Biochemist: The target is a bacterial uracil-DNA glycosylase-like domain-containing protein, possibly just one domain of it, and the binder is a nanobody.

Target sequence: MFEDIPKSLGNMKVREERHRLLEMPHIAPLTSFVHALREEMGSDYAIPYFDPLDGGIVAPMLFLLEAPGPKAVASGFISRNNPDETAKNTFLLTKEAGIDRKSTVLWNVVPWYIGSGSKIRPATIQDIKPALDSLRLLLSMLTKLQSIVLVGCKAALVESDVRRMHPAIKVFKISHPSPLFVNRLPGNREKLLEEIKRVAHAEIQL

Starting nanobody: QVQLVESGGGLVQAEGSLRLSCLVSGDILDIYILGWYRQAPGKQREFVARITSADVSSYADSVRGRFTISKDNSKKTLYLQMGSLQPEDTAVYYCRLYSGGLYWGQGTQVTVSS

This is the structural model for those sequences.
């Protein structure tokens, strides 16, 4: 089963296998967090799970993106294995930077889908502000966390909130792995790779 | 064999106070979420308050400033201190645990008379 490859969550059998991992010890508290948030927000909110192939509650690095895309809603997971180009770039670039996925957890500043049907829209401050309470709760559960990587300009908007919530945390800001950024100018992919390598090197320091 | 047992409900006059308790028995994870939910007649169950294993709490807007969630790890008990109660707080209150699995208590009735 080739489940740890780009876009593998496009396959229904791979999604079924991933669902069976939701209660593994490293991820079960985060699965519980998602269930709690779904019950609070109600059925009109689509909130995918954390990815069991990532590090879960033992991860030292949290990558925060903006909000789930349509492929994350469809697969049920916030995952670098989703069948979209942003997930593929995230997969390839973190691997090229030498970051073990078990050292990471991926999430979003806004945990729920903010599009209409298959059309996502950019997050606004009106989306982010209500979501900050859930982020505060999440950070209290990530007890091994050493750094937070804010991915893209929308996630960067919460930098001051994150520093207030966790004053000792290391905070990095990196470019977004979207093909809209990565392909916009020559060298953008390489710039993003170097930003991710800088995060990786900081985690090696004792 | 996780069990949650609520107590402390009853009838109270408007502006009064009650403290709800939820006894948690069985083996649970070190990292968990405990919460209170409520359901008024004819309405969907709604979130009231939650607290993480690290004592970080959150509240629904309708109860913020009036209700306080807390826990006592030695007694394995979750509390909800309810103040400034109003008739709209009338509901069955449920204890909820998120710990590797999803668990509900049976509920305790709170009735606030005007």
């Amino acid at each position: 089963m080739f489940e740890d490859i780009p876009k593998s969550l496009g396959n229904m059998k791979v999604r079924e296998e991933r669902h069976r991992l939701l209660e593994m010890p490293h991820i079960a508290p985060l699965t519980s967090f998602v269930h709690a948030l779904r019950e609070e927000m109600g059925s009109d909110y689509a909130i995918p799970y954390f990815d069991p192939l990532d590090g879960g509650i033992v991860a030292p690095m949290l990558f925060l993106l903006e909000a789930p895309g349509p492929k994350a809603v469809a697969s049920g997971f916030i995952s670098r294995n989703n069948p979209d180009e942003t997930a593929k770039n995230t997969f390839l670039l973190t691997k090229e930077a030498g970051i073990d996925r078990k050292s990471t957890v991926l999430w979003n500043v806004v945990p729920w889908y903010i599009g209409s049907g298959s059309k996502i829209r950019p997050a606004t401050i009106q989306d982010i502000k209500p979501a900050l309470d859930s982020l505060r709760l999440l950070l209290s559960m990530l007890t091994k966390l050493q750094s937070i990587v804010l991915v893209g300009c929308k996630a960067a908007l919460v930098e001051s909130d994150v520093r207030r919530m966790h004053p000792a945390i290391k905070v990095f800001k990196i470019s977004h792995p979207s093909p809209l950024f990565v392909n916009r100018l020559p060298g953008n992919r390489e710039k993003l790779l170097e930003e991710i390598k800088r995060v990786a090197h900081a985690e090696i320091q004792l | 064999q996780v069990q949650l047992v609520e107590s402390g409900g009853g009838l109270v006059q408007a502006e009064g106070s009650l403290r709800l308790s939820c006894l948690v028995s069985g083996d649970i994870l070190d990292i968990y979420i405990l919460g209170w939910y409520r359901q008024a007649p004819g309405k969907q169950r709604e979130f009231v308050a939650r607290i993480t294993s690290a004592d970080v709490s959150s509240y629904a807007d309708s109860v913020r400033g009036r209700f306080t969630i807390s826990k006592d790890n030695s007694k394995k008990t979750l509390y909800l201190q309810m103040g400034s109660l109003q008739p709209e707080d009338t509901a069955v209150y449920y204890c909820r645990l998120y710990s590797g699995g999803l668990y509900w208590g049976q509920g305790t009735q709170v009735t606030v008379s005007s």

How does this design sit on the target?

Structural biologist: The prediction cannot place it with any certainty. All structures here, and the direction of every binding change, are computed, with no confirmation by measurement. Residues are numbered sequentially along each chain, with no antibody scheme. Each trial builds on the best design so far, the incumbent, and is compared with it.

Biochemist: The first trial makes A54Q in CDR2 and L102P in CDR3. What happens?

Structural biologist: Computed binding goes up sharply, and both swaps are kept. The nanobody now has a defined pose, with its Q54 against the target's S140 and T143, where a helix gives way to a loop. Glutamine reaches farther than alanine and plausibly suits these polar neighbours. The binder's P102 makes no lasting contact but might act through loop shape, so neither swap can claim the credit alone.

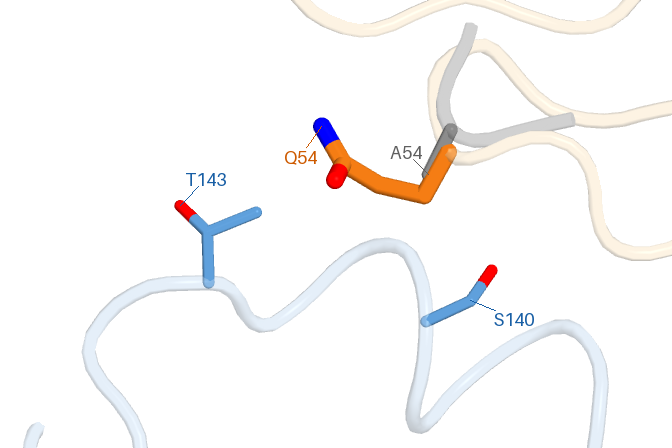
A54Q beside target S140 and T143, with the old side chain gray, the new one orange and target residues blue. Each close-up shows one of several predicted models, with close polar atoms joined by dashes; the description keeps to bonds found in a majority of the models.

Biochemist: What about I33L in CDR1 with S53M in CDR2?

Structural biologist: This is expected to be a much stronger binder, and it becomes the incumbent. The binder's I33 lay against the target's hydrophobic F33 and M141; leucine keeps both and also reaches target S32. Nearby, the binder's L29 and I31 leave target P29, and I31 leaves M141, while its Y32 settles onto target A28, P29 and S32. Binder position 53 has no steady partner before or after. A reseated CDR1 may explain the gain, though this trial cannot separate the swaps.

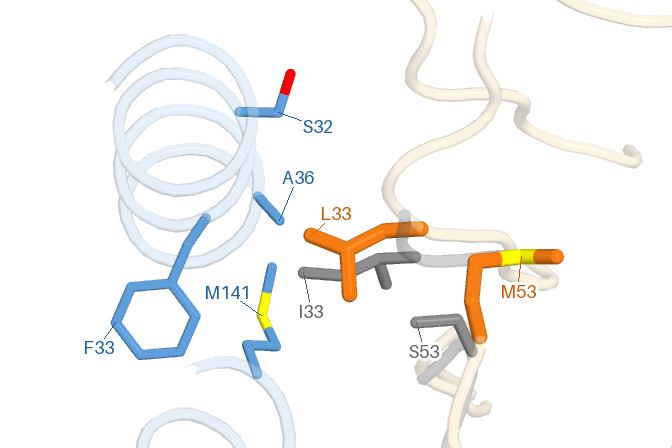
I33L and S53M, with target S32, F33, A36 and M141.

Biochemist: And L33V together with Q54W?

Structural biologist: The pair is expected to reduce affinity greatly, and the pose becomes uncertain. Valine may be too short to replace the binder's L33 against target F33 and M141, while tryptophan puts a bulky ring where glutamine met target S140 and T143. Either could be responsible.

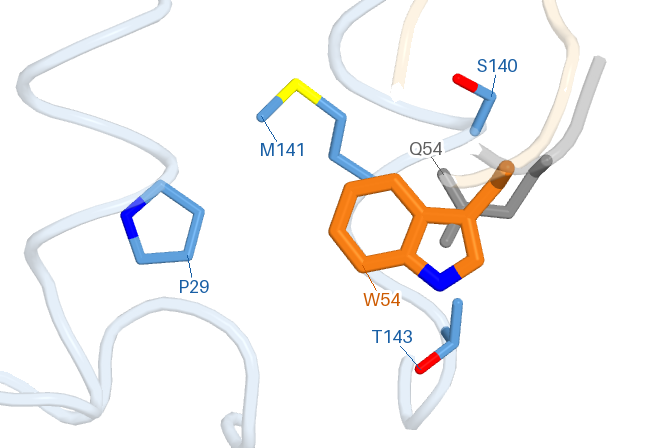
Q54W, with target P29, S140, M141 and T143.

Biochemist: How does D30S, in CDR1, do on its own?

Structural biologist: It is predicted to be helpful, and it joins the incumbent. Neither aspartate nor serine holds a steady contact with the target, so the contacts do not explain the gain. Removing a negative charge or changing the loop's preferred shape could matter, but that is conjecture.

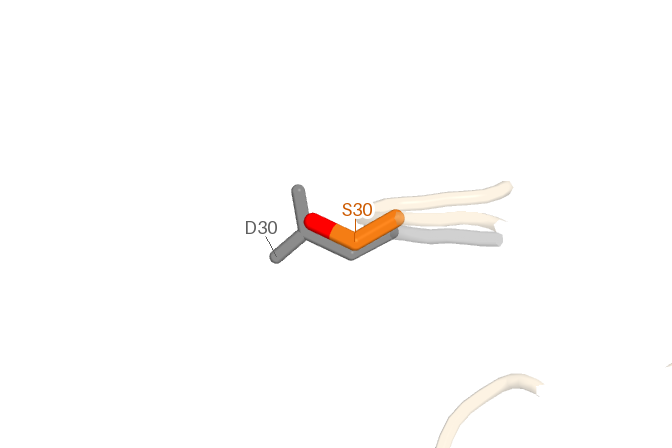
D30S, with no target residue near enough to be drawn.

Biochemist: What does Y98A do in CDR3?

Structural biologist: Computed binding goes down steeply. The binder's Y98 lies along a target helix, covering S32, A36 and E39 and hydrogen bonding to E39. Alanine offers neither the ring nor the hydroxyl, and no reliable pose remains. As a lone swap, it points to this tyrosine as an anchor.

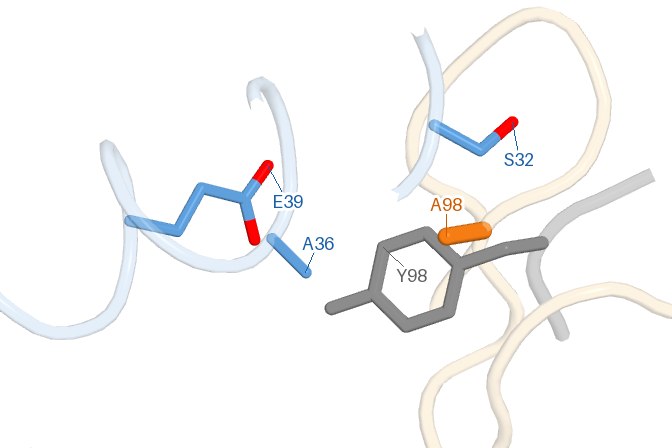
Y98A, with target S32, A36 and E39.

Biochemist: Take S57P in CDR2 with G100I in CDR3.

Structural biologist: They are predicted to be very harmful, leaving the placement unresolved. The binder's S57 hydrogen bonds to target R136 through its backbone, which proline could distort. Its G100 only grazes target E23 and S32, and isoleucine might crowd that spot or restrict the loop. The blame cannot be divided.

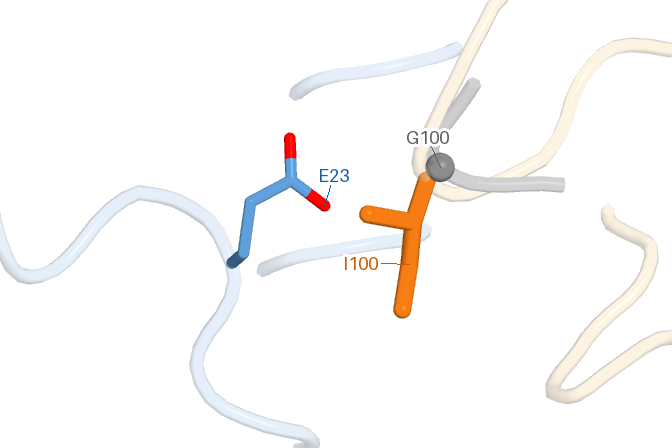
G100I laid onto the earlier design's pose, with target E23.

Biochemist: What comes of V56Q and S57W, both in CDR2?

Structural biologist: The variant is expected to be a weaker binder. The binder's V56 nestles against target R136, L137 and S140. Glutamine keeps S140 and hydrogen bonds to R136, but gives up L137. Binder W57 retains the backbone bond to R136, and binder L33 picks up target S32. Perhaps the new hydrogen bond fails to repay the lost hydrophobic contact, although the tryptophan may carry its own cost.

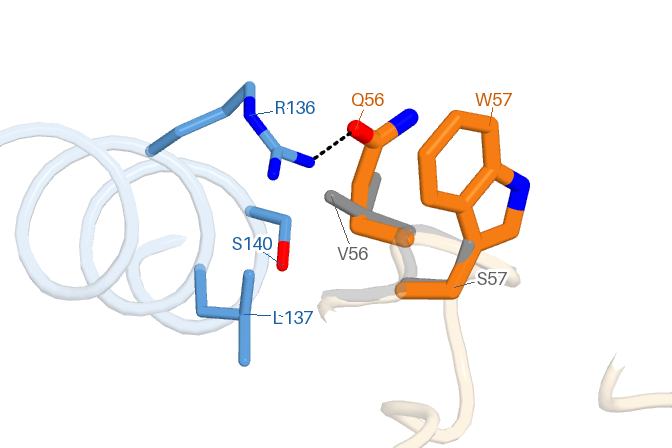
V56Q and S57W, with target R136, L137 and S140.

Biochemist: And Y32K in CDR1 with Y59R in CDR2?

Structural biologist: Computed binding goes down a long way, and the nanobody can no longer be placed reliably. Its Y32 spread over target A28, P29 and S32, small residues that suit a flat ring better than a flexible, charged lysine. Its Y59 merely brushed target D133. I suspect the loss of binder Y32, but these swaps are not tested apart.

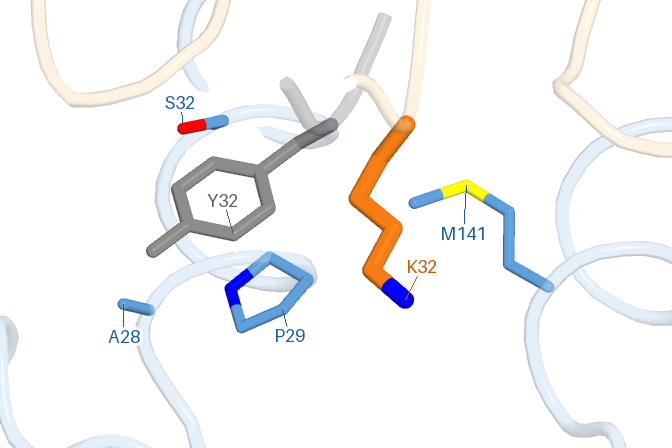
Y32K, with target A28, P29, S32 and M141.

Biochemist: What is the prediction for R96K in CDR3?

Structural biologist: It is expected to reduce affinity. Lysine preserves the salt bridge to target E39, but the binder's Y37 and Y98 no longer rest against that glutamate. Arginine's broad, flat guanidinium may hold E39 where both tyrosines can meet it, something charge alone apparently does not achieve.

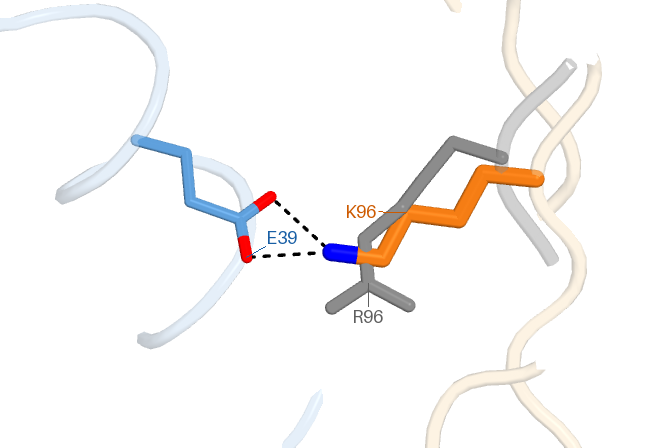
R96K, with target E39.

Biochemist: How about S57R and Y59F in CDR2?

Structural biologist: Together they are predicted to be harmful. The backbone bond from binder position 57 to target R136 survives, while binder F59 loses the tyrosine's faint touch on target D133. The binder's S58 trades close packing on D133 for a hydrogen bond, its R64 loses the salt bridge to D133, and its Y37 loses the hydrogen bond to target E39. Those losses could explain the decline, whichever swap causes them.

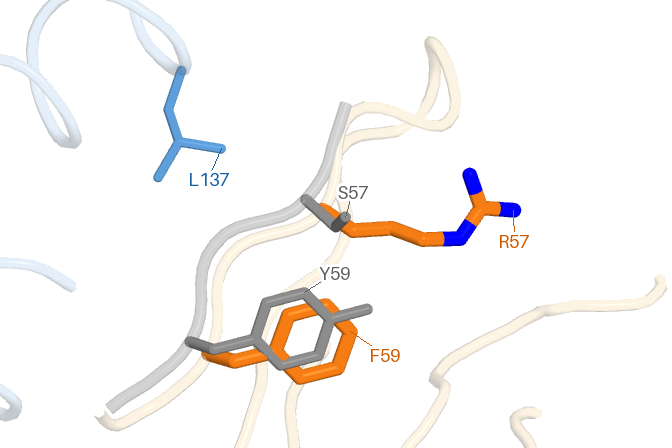
S57R and Y59F, with target L137.

Biochemist: What if L33I is made alone?

Structural biologist: That is expected to give a far weaker binder. Isoleucine still meets target F33 and M141 and adds A36. The binder's R50 also gains contact with target E40, and its Y98 with target H35. However, binder Y37 loses its hydrogen bond to target E39, and binder S58 comes away from target D133. Isoleucine branches nearer the backbone than leucine and may shift the whole nanobody's seating. This suggests that leucine contributed to the gain in the second trial.

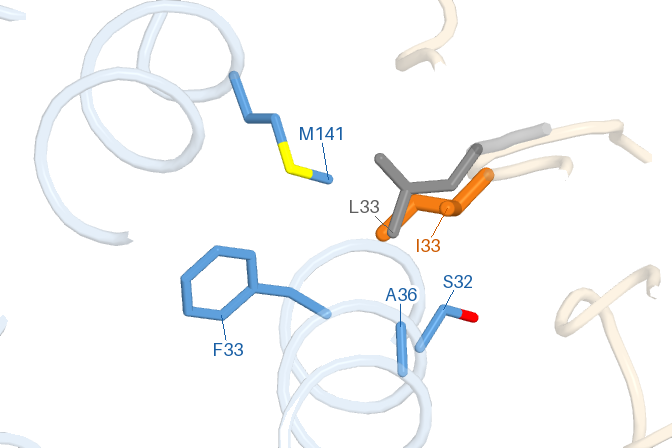
L33I, with target S32, F33, A36 and M141.

Biochemist: Consider T52P in CDR2 with Y98I in CDR3.

Structural biologist: They are expected to reduce affinity severely, and no dependable pose emerges. The binder's T52 touches target L137 and M141 and hydrogen bonds to S140; proline lacks its hydroxyl and constrains the backbone. Isoleucine cannot reproduce binder Y98's ring or its bond to target E39. Both swaps disturb contacts, so their shares are unknown.

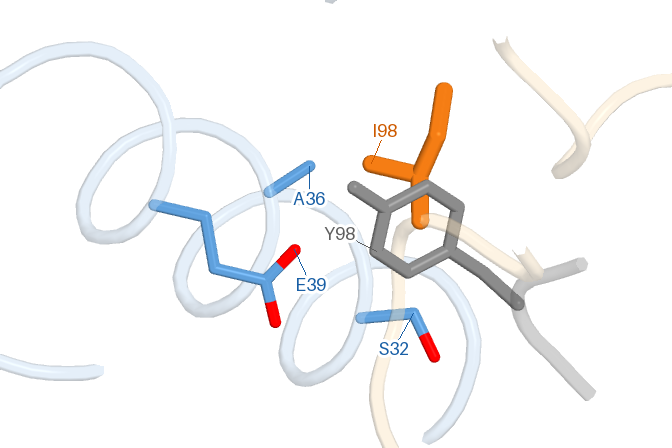
Y98I laid onto the earlier design's pose, with target S32, A36 and E39.

Biochemist: And L33I combined with M53N?

Structural biologist: Computed binding goes down heavily. Binder I33 again meets target F33, A36 and M141, while N53, like methionine, finds no steady partner. The binder's Y98 gains target H35 and a backbone hydrogen bond to target S32, but stops lying against E39. Its Y37 loses the bond to E39, and its S58 exchanges packing on target D133 for a hydrogen bond. Since L33I alone does comparable damage, this says little about asparagine.

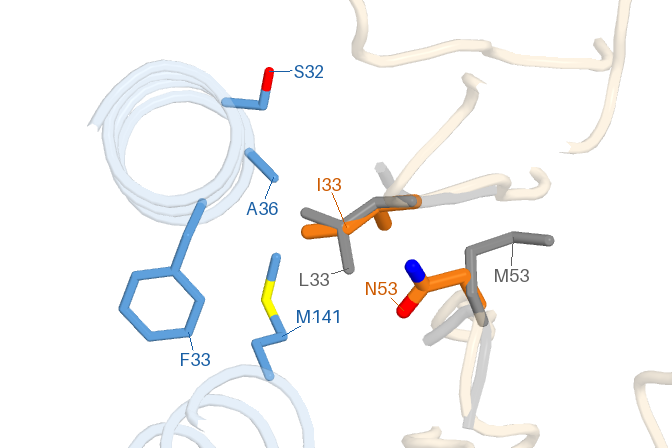
L33I and M53N, with target S32, F33, A36 and M141.

Biochemist: What follows from Q54K in CDR2 and R96Y in CDR3?

Structural biologist: The combination is predicted to be highly harmful, with the pose left in doubt. Tyrosine cannot form binder R96's salt bridge to target E39, and lysine brings a charge to the uncharged target S140 and T143. Given the sensitivity to R96K, the lost arginine is a plausible cause, though not an isolated one.

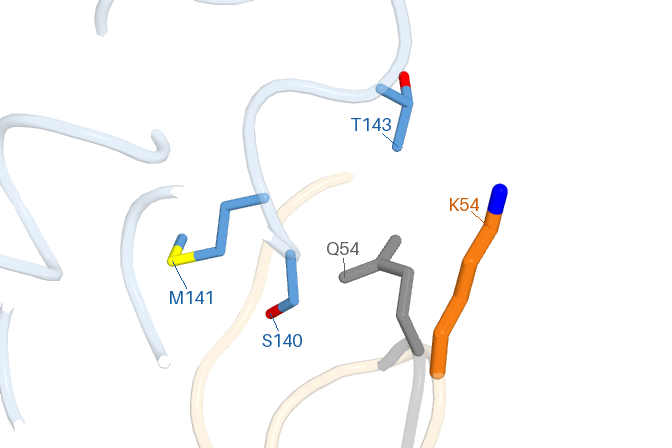
Q54K laid onto the earlier design's pose, with target S140, M141 and T143.

Biochemist: How do L33V and Y98H fare?

Structural biologist: The result is expected to be a much weaker binder, with no settled placement. Valine branches near the backbone, like isoleucine, and has less reach toward target F33 and M141. Histidine keeps a ring but may be too short to span target S32, A36 and E39 as tyrosine does. Either change might suffice.

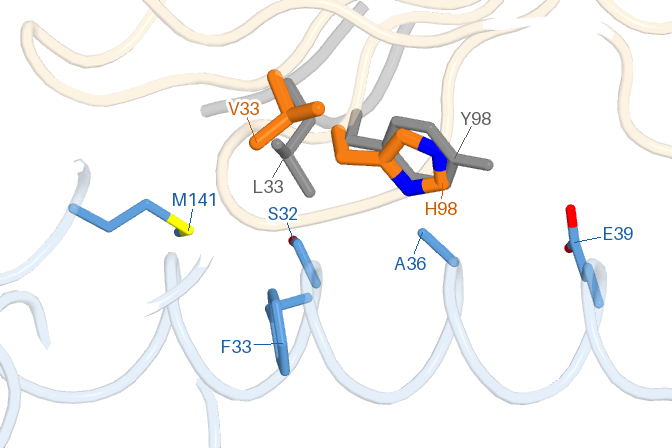
Y98H and L33V, with target S32, F33, A36, E39 and M141.

Biochemist: And Y32T with Y98I?

Structural biologist: Computed binding goes down drastically, and the pose is again uncertain. Both binder tyrosines lie along one stretch of the target, Y32 over A28, P29 and S32, and Y98 over S32, A36 and E39. Smaller, branched side chains probably leave much of it uncovered.

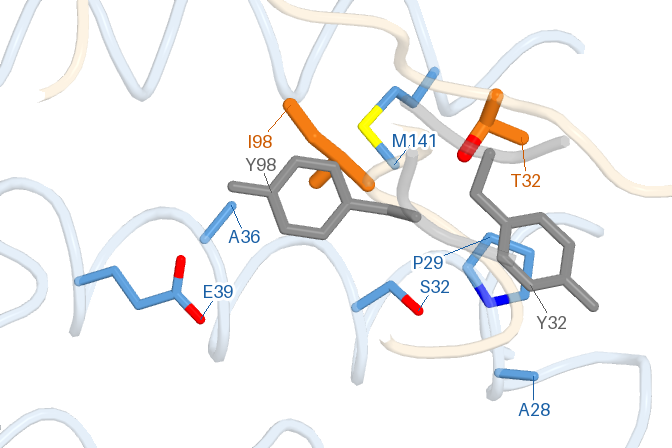
Y98I and Y32T, with target A28, P29, S32, A36, E39 and M141.

Biochemist: Which design comes out best overall?

Structural biologist: The incumbent from the fourth trial, carrying D30S, I33L, S53M, A54Q and L102P. It is expected to be a far stronger binder than the start, and its interface is predicted with confidence.

Final nanobody: QVQLVESGGGLVQAEGSLRLSCLVSGDILSIYLLGWYRQAPGKQREFVARITMQDVSSYADSVRGRFTISKDNSKKTLYLQMGSLQPEDTAVYYCRLYSGGPYWGQGTQVTVSS

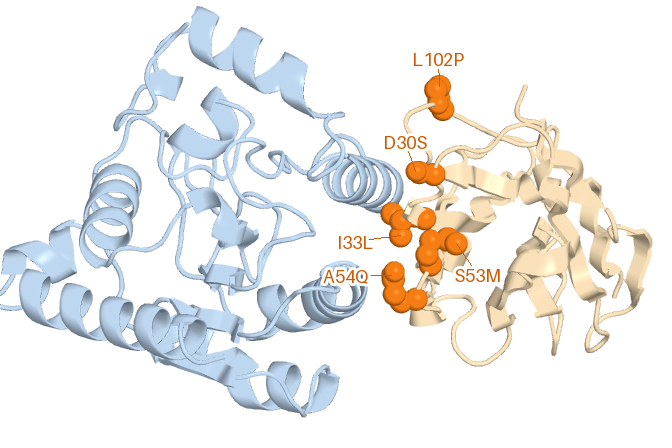
The whole final complex, with the target pale blue, the binder pale orange and side chains that differ from the start as orange spheres.

Biochemist: So what does this target want from a binder?

Structural biologist: The predictions favor covering two helical stretches. Along target A28 to E40, they favor tyrosines at binder positions 32 and 98, and arginine at 96 to pair with target E39, supported by framework Y37. The binder's R50 forms a salt bridge with target E40 and hydrogen bonds to the backbone of A36, while framework F47 rests on E40. Between the stretches, target F33 and M141 are best met by leucine at binder position 33.

Along target D133 to T143, the favored design uses its compact T52 and V56 against target L137 and S140, its polar Q54 at S140 and T143, its S57 backbone at R136, and its S58 and R64 at D133. Away from the contacts, serine is favored over aspartate at binder position 30.

The clearest swaps to avoid are L33I, R96K and Y98A, each predicted to be harmful alone. Prolines at binder positions 52 or 57, bulky or charged replacements in CDR2, and losing binder Y32 are also suspect, though tested only in pairs. New contacts are no guarantee either: the predictions disfavor variants that gain them while loosening the hold on target E39 and D133.